Mutating a minibinder against C-type lectin 13 from Crotalus adamanteus

Target lectin sequence: DCPSDWSSYEGHCYRVFQQEMTWEAAEKFCTQQHQKSHPVYFRSSEEVDFLVSILKFDLFWMGWRDIWNERRLQWSDGTKVNYKAWSAEPECVVCRATDNQWLSTSCSKTHNVVCKFQA

Starting 70-residue minibinder: QYSFKYKGAKNKEETVKPIFKFLAMIHNIEVKDITVERVGDRFIARAEAYDYNTKKRLILEFFIDEKDLN

The predicted pose of the binder on its target:
């Protein structure tokens, strides 16, 4: 079962924090609230519907920076995707719960966070 | 800013396509006809792709470990 003040859904525990913080601060913040928790990521549409039922805000951080890394992309001729010349900062992702959209944004902007861990 | 409508996924393998599509879009690359193959404990996705920055048109590959999909 989930700790006090955490909501339970499908074997996971969630806690909503209406505190705008940068992506790096959000990652640290979630682990400070519970050692195994991280900002939410990879959700079914049912999970999104659940989150909508407990949220007081629309936008929140999506939990990984590293998965959006261009090193995961490779052209079939072995060359790498080269986007770095223009982008000075890594992109991070927020989720808009009302319409299930993933939105790229600067990791230095501030957004609310939903922390999640497996019970 | 880039945006992507996420329709959800039934399992880990089904999440690979939307991730690949969004990552490509962030890099201004259009992908189509995405296929996903499981190889051991990771997924390899491949798509016909067009890079609007370089005008390159080839197959683009995306790699992700299953453990990173939790």
């Amino acid at each position: 079962d989930c700790p006090s003040d955490w909501s339970s859904y499908e074997g996971h525990c969630y806690r909503v924090f209406q505190q705008e913080m940068t992506w790096e601060a959000a990652e640290k913040f979630c682990t400070q609230q519970h050692q195994k928790s991280h900002p939410v990521y990879f959700r079914s549409s049912e999970e999104v519907d659940f989150l909508v039922s407990i949220l007081k805000f629309d936008l929140f951080w999506m939990g990984w920076r590293d998965i959006w890394n261009e090193r995961r992309l490779q052209w079939s001729d072995g060359t790498k995707v080269n986007y770095k010349a223009w982008s000075a900062e890594p992109e991070c992702v927020v989720c808009r719960a009302t319409d299930n959209q993933w939105l790229s944004t600067s990791c230095s902007k501030t957004h609310n966070v939903v922390c999640k861990f497996q019970a | 800013q880039y945006s992507f409508k996420y329709k959800g996924a039934k399992n880990k393998e089904e999440t690979v396509k939307p991730i690949f599509k969004f990552l490509a879009m962030i890099h201004n690359i259009e992908v189509k006809d995405i296929t996903v193959e499981r190889v051991g404990d990771r997924f390899i996705a491949r798509a016909e792709a067009y890079d609007y920055n370089t005008k390159k048109r080839l197959i683009l590959e995306f790699f992700i470990d299953e453990k990173d999909l939790n």

The site combines exposed strand edges with hydrophobic side chains. The binder's first strand pairs with the backbone of target Trp102 and Ser104, and its fifth strand with target Arg72, Gln74 and Ser76. Its helix lies against target Trp64, Trp68, Leu73 and Trp102.

All structures and binding effects described here are computed predictions, not measurements. Every mutation is in the binder, and each design is built on and compared with the reference, the best design so far, initially the starting sequence.

1. Do p.Ile29Tyr, p.Asp68Ala and p.Asn70Ser compromise predicted binding relative to the reference? Yes, severely. Binder Ile29 rests on target Trp75 and Val81, whereas the larger tyrosine meets target Trp86 in a shifted pose. Alanine cannot keep the salt bridge from binder position 68 to target Arg72, although binder Ser70 preserves a backbone hydrogen bond to target Tyr41. Both the displaced packing and the lost charge pair may contribute.

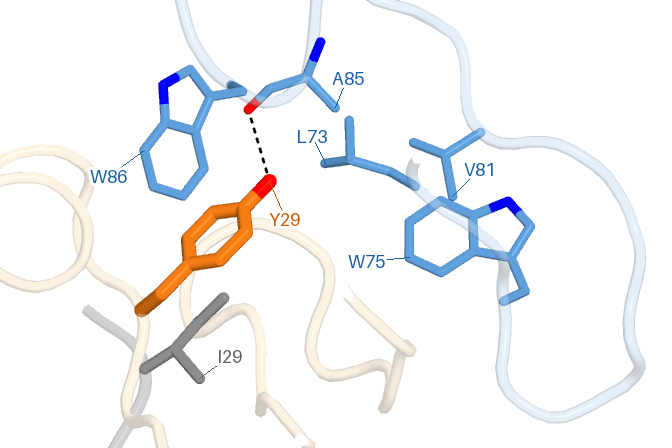
Close-up of p.Ile29Tyr, with the old side chain in gray, the new one in orange and target residues, including Trp75, Val81 and Trp86, in blue. Only one of the repeated predictions is pictured each time, with dashes for its possible hydrogen bonds; only those that persist from model to model count as bonds in the text.

2. Is predicted binding lower or higher after p.Ile19Ala, p.Phe20Leu and p.Phe62Ser? Much lower. In the reference, binder Ile19 touches target Trp64 and Trp102, and both phenylalanines touch target Leu73. The variant cannot be placed reliably on the target, so its contacts are unknown. Shrinking all three side chains probably removes too much hydrophobic surface.

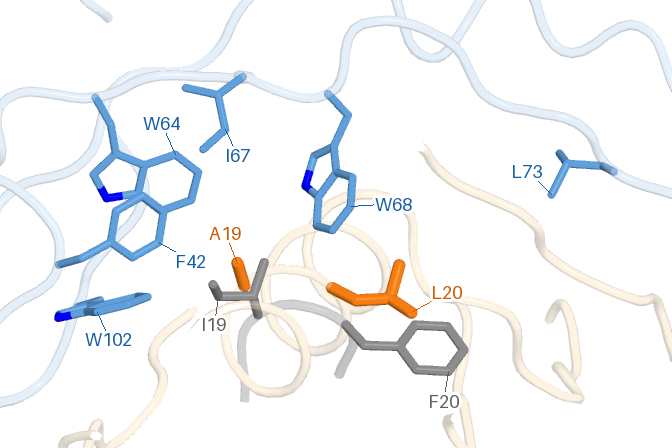
Mutations p.Ile19Ala and p.Phe20Leu with target Trp64, Leu73 and Trp102.

3. Is the design with p.Leu60Val, p.Ile64Ala and p.Asp65Ile predicted to bind better than, worse than or the same as the reference? Far worse. Originally, binder Leu60 sits against target Leu73 and Trp75, binder Ile64 meets target Ile67, and binder Asp65 only grazes target Arg72. No dependable binding arrangement emerges afterward, and the blame cannot be divided among these fifth-strand mutations.

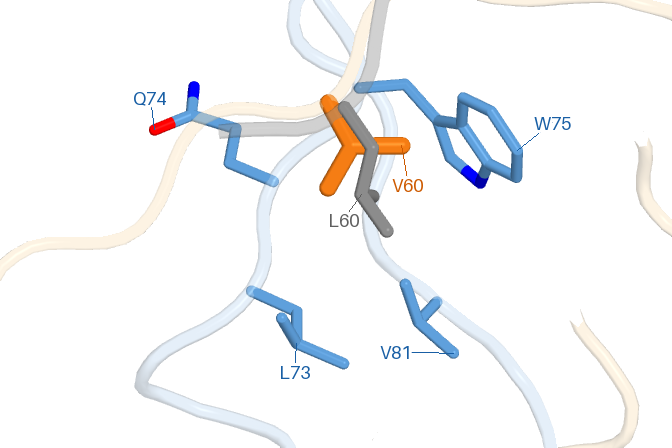
Mutation p.Leu60Val, laid onto the reference's pose, with target Leu73 and Trp75.

4. Is predicted binding gained or reduced with p.Leu23Tyr, p.Leu60Asn and p.Glu61Ala? Greatly reduced. The two binder leucines share target Leu73 and reach target Trp68 and Trp75 respectively, while binder Glu61 bonds through its backbone to target Gln74. The new placement is uncertain, but a bulky tyrosine and a polar asparagine plausibly suit this oily patch poorly.

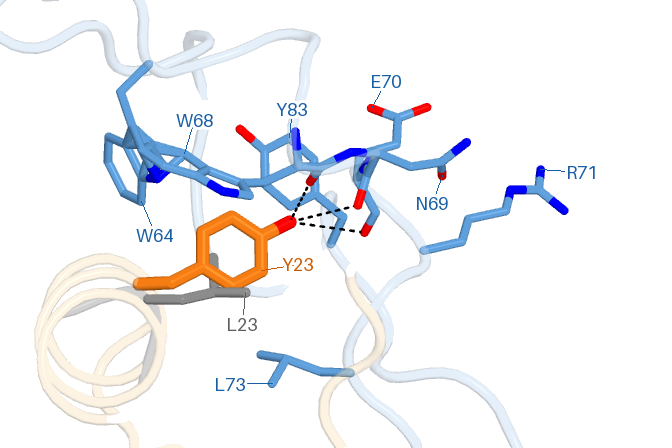
Mutation p.Leu23Tyr with target Trp68 and Leu73.

5. Does p.Leu60Val alone compromise predicted binding relative to the reference? Yes, it does. Valine still touches target Leu73 and Trp75, and binder Phe63 even gains contact with target Gln74, so the contacts do not explain the decline. Valine is shorter than leucine and may fill the same space less snugly.

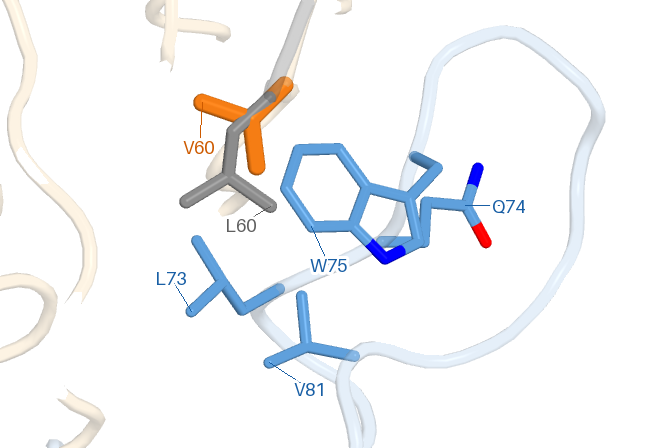
Mutation p.Leu60Val with target Leu73, Gln74 and Trp75.

6. Is modelled binding lower or higher after p.Leu23Phe, p.Ile26Phe and p.Lys56His? Much lower. Binder position 23 leaves target Trp68 and Leu73 for Arg71, suggesting that a ring fits poorly where leucine sits. Binder Phe26 keeps target Ser104 and adds Glu91. Binder His56 stays on target Trp75 but, being shorter and mostly uncharged, lacks lysine's salt bridge to target Asp77 and hydrogen bond to Thr79.

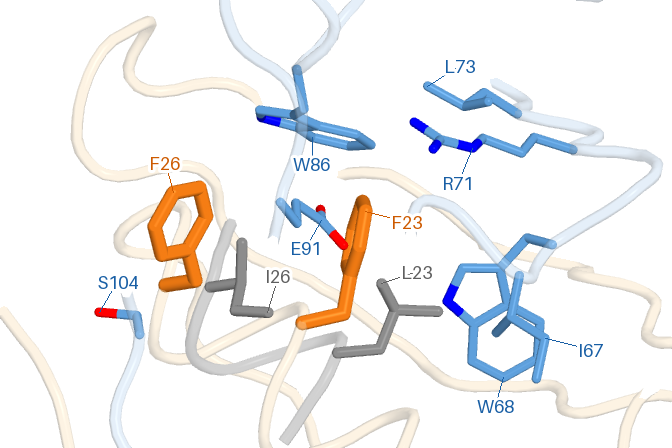
Mutations p.Leu23Phe and p.Ile26Phe with target Trp68, Arg71, Leu73, Glu91 and Ser104.

7. Is predicted binding better, worse or the same with p.Tyr6His, p.Ala49Met and p.Leu58Thr? Far worse. In the reference, binder Tyr6 lies against target Arg43, Asn100 and Trp102, while binder Ala49 and Leu58 both meet target Trp75. Methionine might crowd that tryptophan and threonine cover less of it, but there is no trustworthy model of the new complex to confirm either idea.

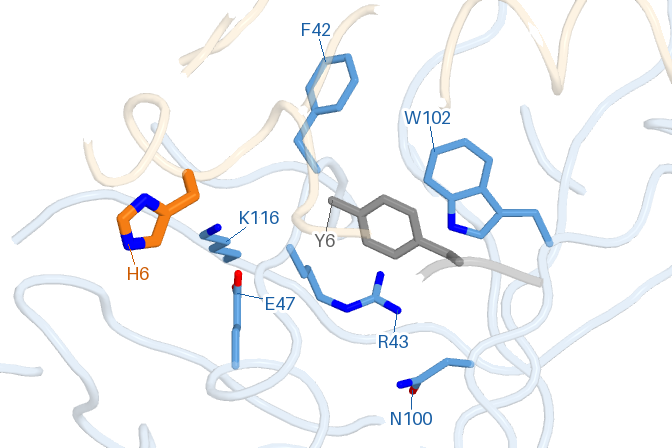
Mutation p.Tyr6His, laid onto the reference's pose, with target Arg43, Asn100 and Trp102.

8. Is computed binding gained or reduced with p.Pro18Arg, p.Leu58Trp and p.Glu61Phe? Reduced. Binder Pro18 rests on target Trp102, which arginine hardly reaches, and binder Phe4 also loses its packing there. Binder Trp58 keeps target Trp75 and Asp77, and binder Phe61 retains its backbone bond while adding contact with target Ser76. Poorer coverage of target Trp102 may outweigh that addition.

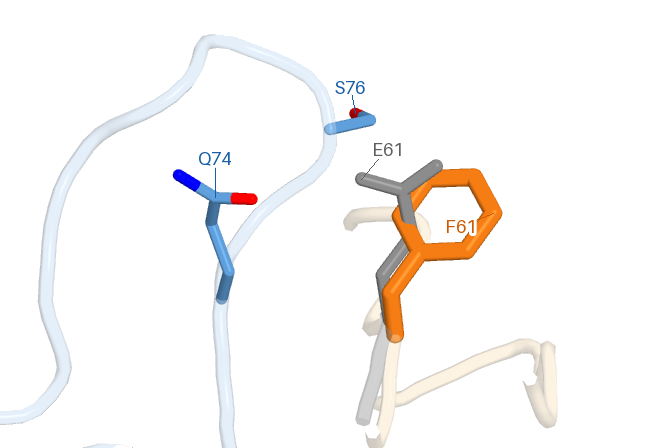
Mutation p.Glu61Phe with target Gln74 and Ser76.

9. Do p.Lys56Arg, p.Ile64Ala and p.Asp68Glu compromise predicted binding relative to the reference? No, they improve it, and this design becomes the reference. Binder Arg56 gives up target Trp75 but keeps the salt bridge to target Asp77 and the hydrogen bond to Thr79. Binder Ala64 largely withdraws from target Ile67. Binder Glu68 holds the salt bridge to target Arg72 and adds packing and a backbone hydrogen bond to target Trp64. Glutamate's extra reach is a plausible benefit, though it is not tested alone.

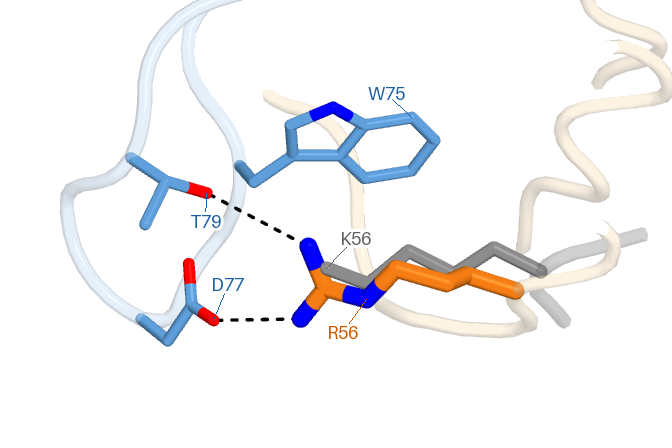
Mutation p.Lys56Arg with target Trp75, Asp77 and Thr79.

10. Is predicted binding lower or higher after p.Tyr6Pro, p.Gly8Lys and p.Glu61Leu? Higher, and all three pass into the new reference. Binder Pro6 lacks tyrosine's hydrogen bonds but still nestles against target Asn100 and Trp102. Binder Lys8 leans on target Ser45, which glycine only brushes. Binder Leu61 keeps the backbone bond to target Gln74, which needs no particular side chain. The added packing may help, but no single mutation can take the credit.

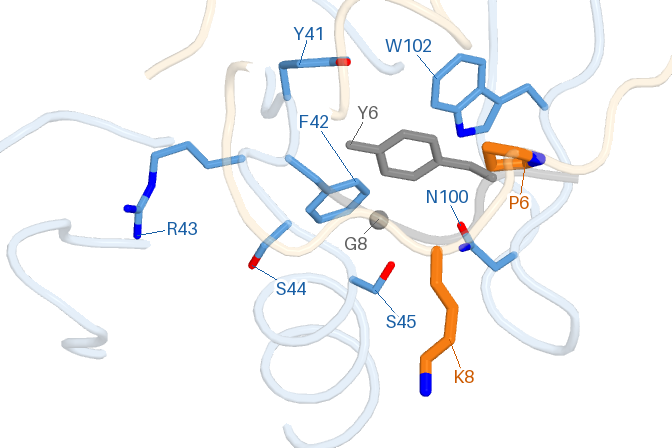
Mutations p.Tyr6Pro and p.Gly8Lys with target Ser45, Asn100 and Trp102.

11. Is the p.Ile26Met design expected to bind better than, worse than or the same as the reference? Better, so it becomes the reference. Methionine keeps isoleucine's contacts with target Glu91 and Ser104 and also reaches target Val93, while binder Tyr2 gains packing on target Ser104. A longer, flexible, nonpolar chain seems well suited to reaching that valine.

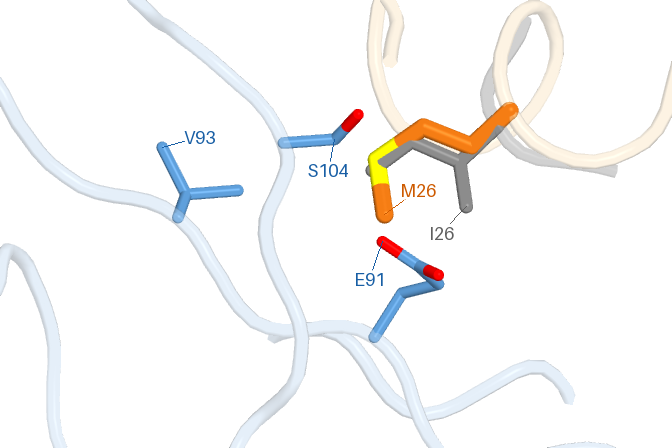
Mutation p.Ile26Met with target Glu91, Val93 and Ser104.

12. Is predicted binding gained or reduced with p.Ala9Gly? Reduced. The backbone of binder Ala9 hydrogen-bonds to target Ser45, whereas glycine merely skims target Arg43 and Ser44. Glycine has the same backbone bonding groups, so its greater flexibility probably lets the loop slip out of position.

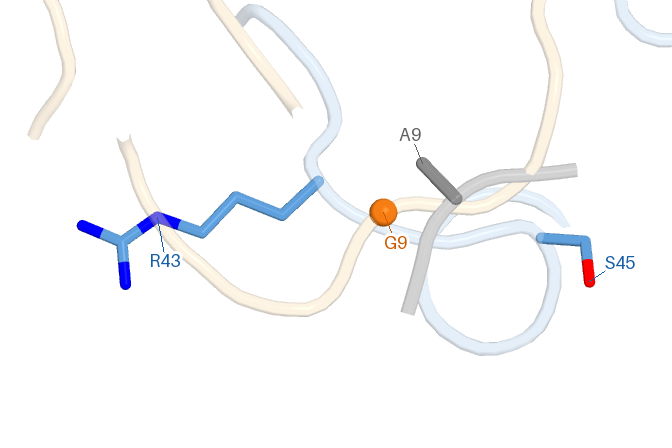
Mutation p.Ala9Gly with target Arg43 and Ser45.

13. Does p.Glu68Arg compromise predicted binding relative to the reference? Yes, severely. Binder Glu68 forms salt bridges with target Arg65 and Arg72. Arginine loses both and puts a positive charge beside target Arg72. Its new hydrogen bonds to target Tyr41 and Gly63 apparently cannot make up for turning attraction into repulsion.

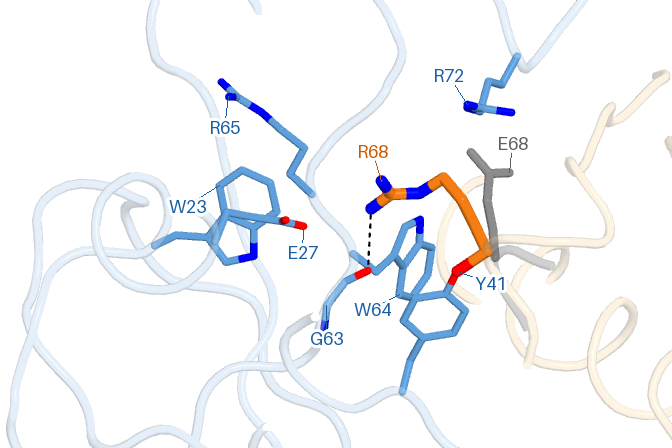
Mutation p.Glu68Arg with target Tyr41, Gly63, Arg65 and Arg72.

14. Is modelled binding lower or higher after p.Thr15Tyr, p.Tyr50Phe and p.Lys67Glu? Much lower. Binder Thr15 both touches and hydrogen-bonds to target Tyr41. Tyrosine loses that hold and lies against target Arg43 and Ser44. Binder position 50 has no lasting target contact either way, and Glu67 removes a positive charge near target Arg65. That leaves the bulkier residue 15 as the likeliest cause, though unproven.

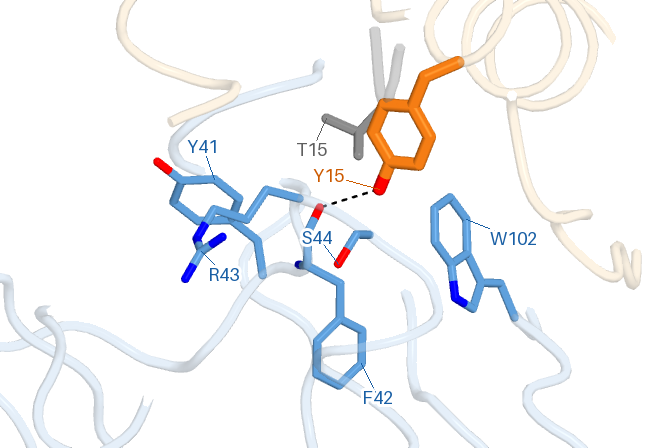
Mutation p.Thr15Tyr with target Tyr41, Arg43 and Ser44.

15. Is the p.Leu69Tyr design predicted to bind better than, worse than or the same as the reference? Far worse. Both side chains touch target Tyr41, so the local contact explains little. Farther away, binder Ile19, Phe22 and Leu23 all lose target Trp68, which suggests that accommodating the ring changes how the helix sits.

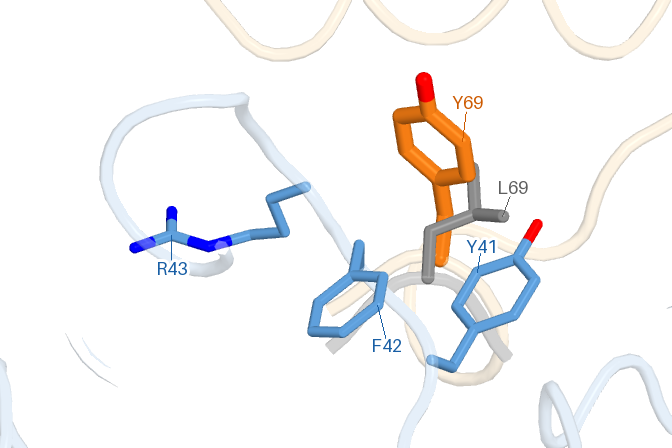
Mutation p.Leu69Tyr with target Tyr41, Phe42 and Arg43.

16. Is computed binding gained or reduced with p.Ser3Met, p.Lys7Asn and p.Asn70Ile? Greatly reduced. Binder Met3 gains packing on target Leu103, and position 7 loses only a faint contact with target Ser45. Binder Ile70 lacks asparagine's backbone hydrogen bond to target Lys116 and finds no firm replacement. A loosened tail could contribute, but these modest changes do not clearly explain so large a drop.

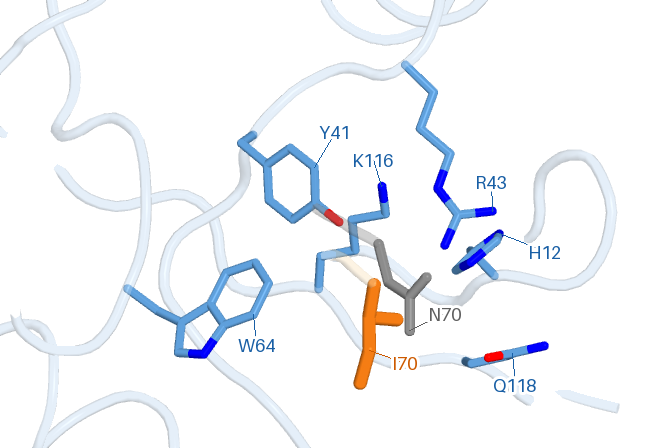
Mutation p.Asn70Ile with target His12, Tyr41 and Lys116.

17. Do p.Phe4Tyr, p.Pro6Asn and p.Thr15Leu compromise predicted binding relative to the reference? Yes, by a wide margin. Binder Tyr4 and Asn6 remain on target Trp102, and the asparagine gains backbone hydrogen bonding to target Asn100. Binder Leu15, larger than threonine and without its hydroxyl, loses target Tyr41. This echoes design 14, although neither design isolates position 15.

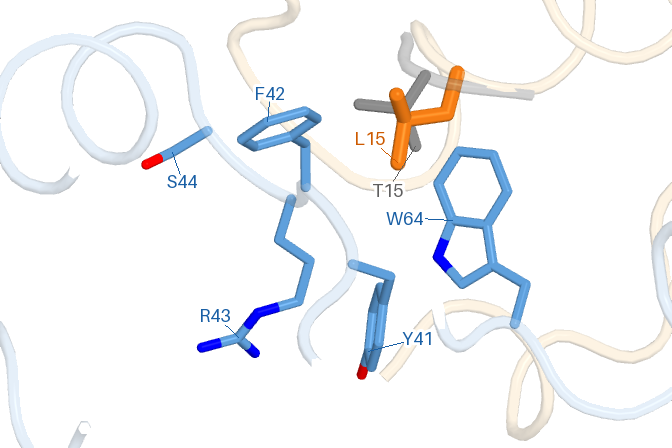
Mutation p.Thr15Leu with target Tyr41, Phe42 and Arg43.

18. Is predicted binding lower or higher after p.Gln1Asn, p.Phe4Val and p.Lys67Asp? Much lower. The shorter binder Asn1 misses glutamine's hydrogen bond to the backbone of target Ser104. Binder Val4 keeps its backbone pairing with target Trp102 but loses the ring's packing, so the first strand probably grips less well. Binder Asp67 removes a like charge near target Arg65 without forming a steady salt bridge.

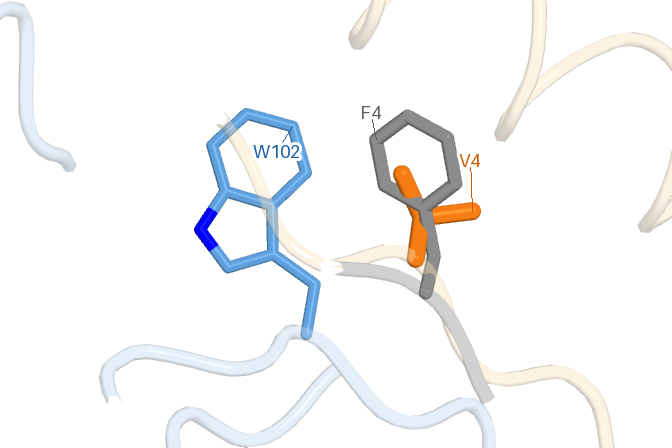
Mutation p.Phe4Val with target Trp102.

19. Is the p.Met26Asp design expected to bind better than, worse than or the same as the reference? Far worse. Aspartate forms a salt bridge with target Lys84, but it abandons methionine's packing on target Glu91, Val93 and Ser104 and brings a negative charge close to that glutamate. Lost packing and repulsion together probably outweigh the new charge pair.

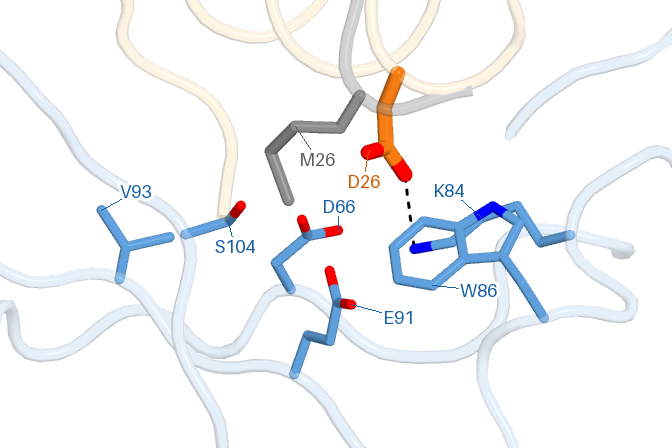
Mutation p.Met26Asp with target Lys84, Glu91, Val93 and Ser104.

The best design overall is design 11, which carries p.Tyr6Pro, p.Gly8Lys, p.Ile26Met, p.Lys56Arg, p.Glu61Leu, p.Ile64Ala and p.Asp68Glu. It is predicted to bind far better than the starting sequence, and its interface is modelled with confidence.

Its sequence: QYSFKPKKAKNKEETVKPIFKFLAMMHNIEVKDITVERVGDRFIARAEAYDYNTKRRLILLFFADEKELN

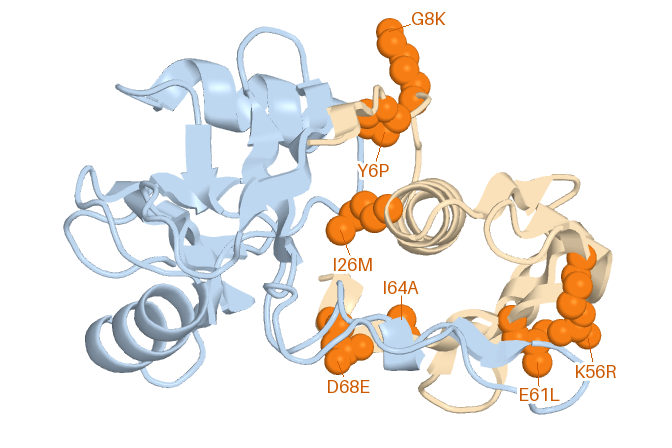
The whole final complex, with the target in pale blue, the binder in pale orange and side chains that differ from the start as orange spheres.

The predictions favor a binder that pairs with both target strand edges, through binder positions 2 and 4 on one side and 59, 61 and 63 on the other, and covers the hydrophobic surface with closely fitting side chains. Binder Phe4, Pro6 and Pro18 cover target Trp102, binder Ile19, Phe22 and Leu23 cover target Trp68, and binder Ile29, Leu58 and Leu60 cover target Trp75. Single mutations support leucine over valine at binder position 60, and methionine over isoleucine or aspartate at 26.

Around this core, the predictions favor glutamate at binder position 68, facing target Arg65 and Arg72, along with alanine over glycine at 9 and leucine over tyrosine at 69. Combined mutations suggest, less firmly, a long positive side chain at binder position 56 for target Asp77 and a small hydrogen-bonding threonine at 15 for target Tyr41. They argue against stripping down the hydrophobic core or placing aromatic rings at binder positions 23 and 29. The clearest charges to avoid are a positive one at binder position 68 and a negative one at 26.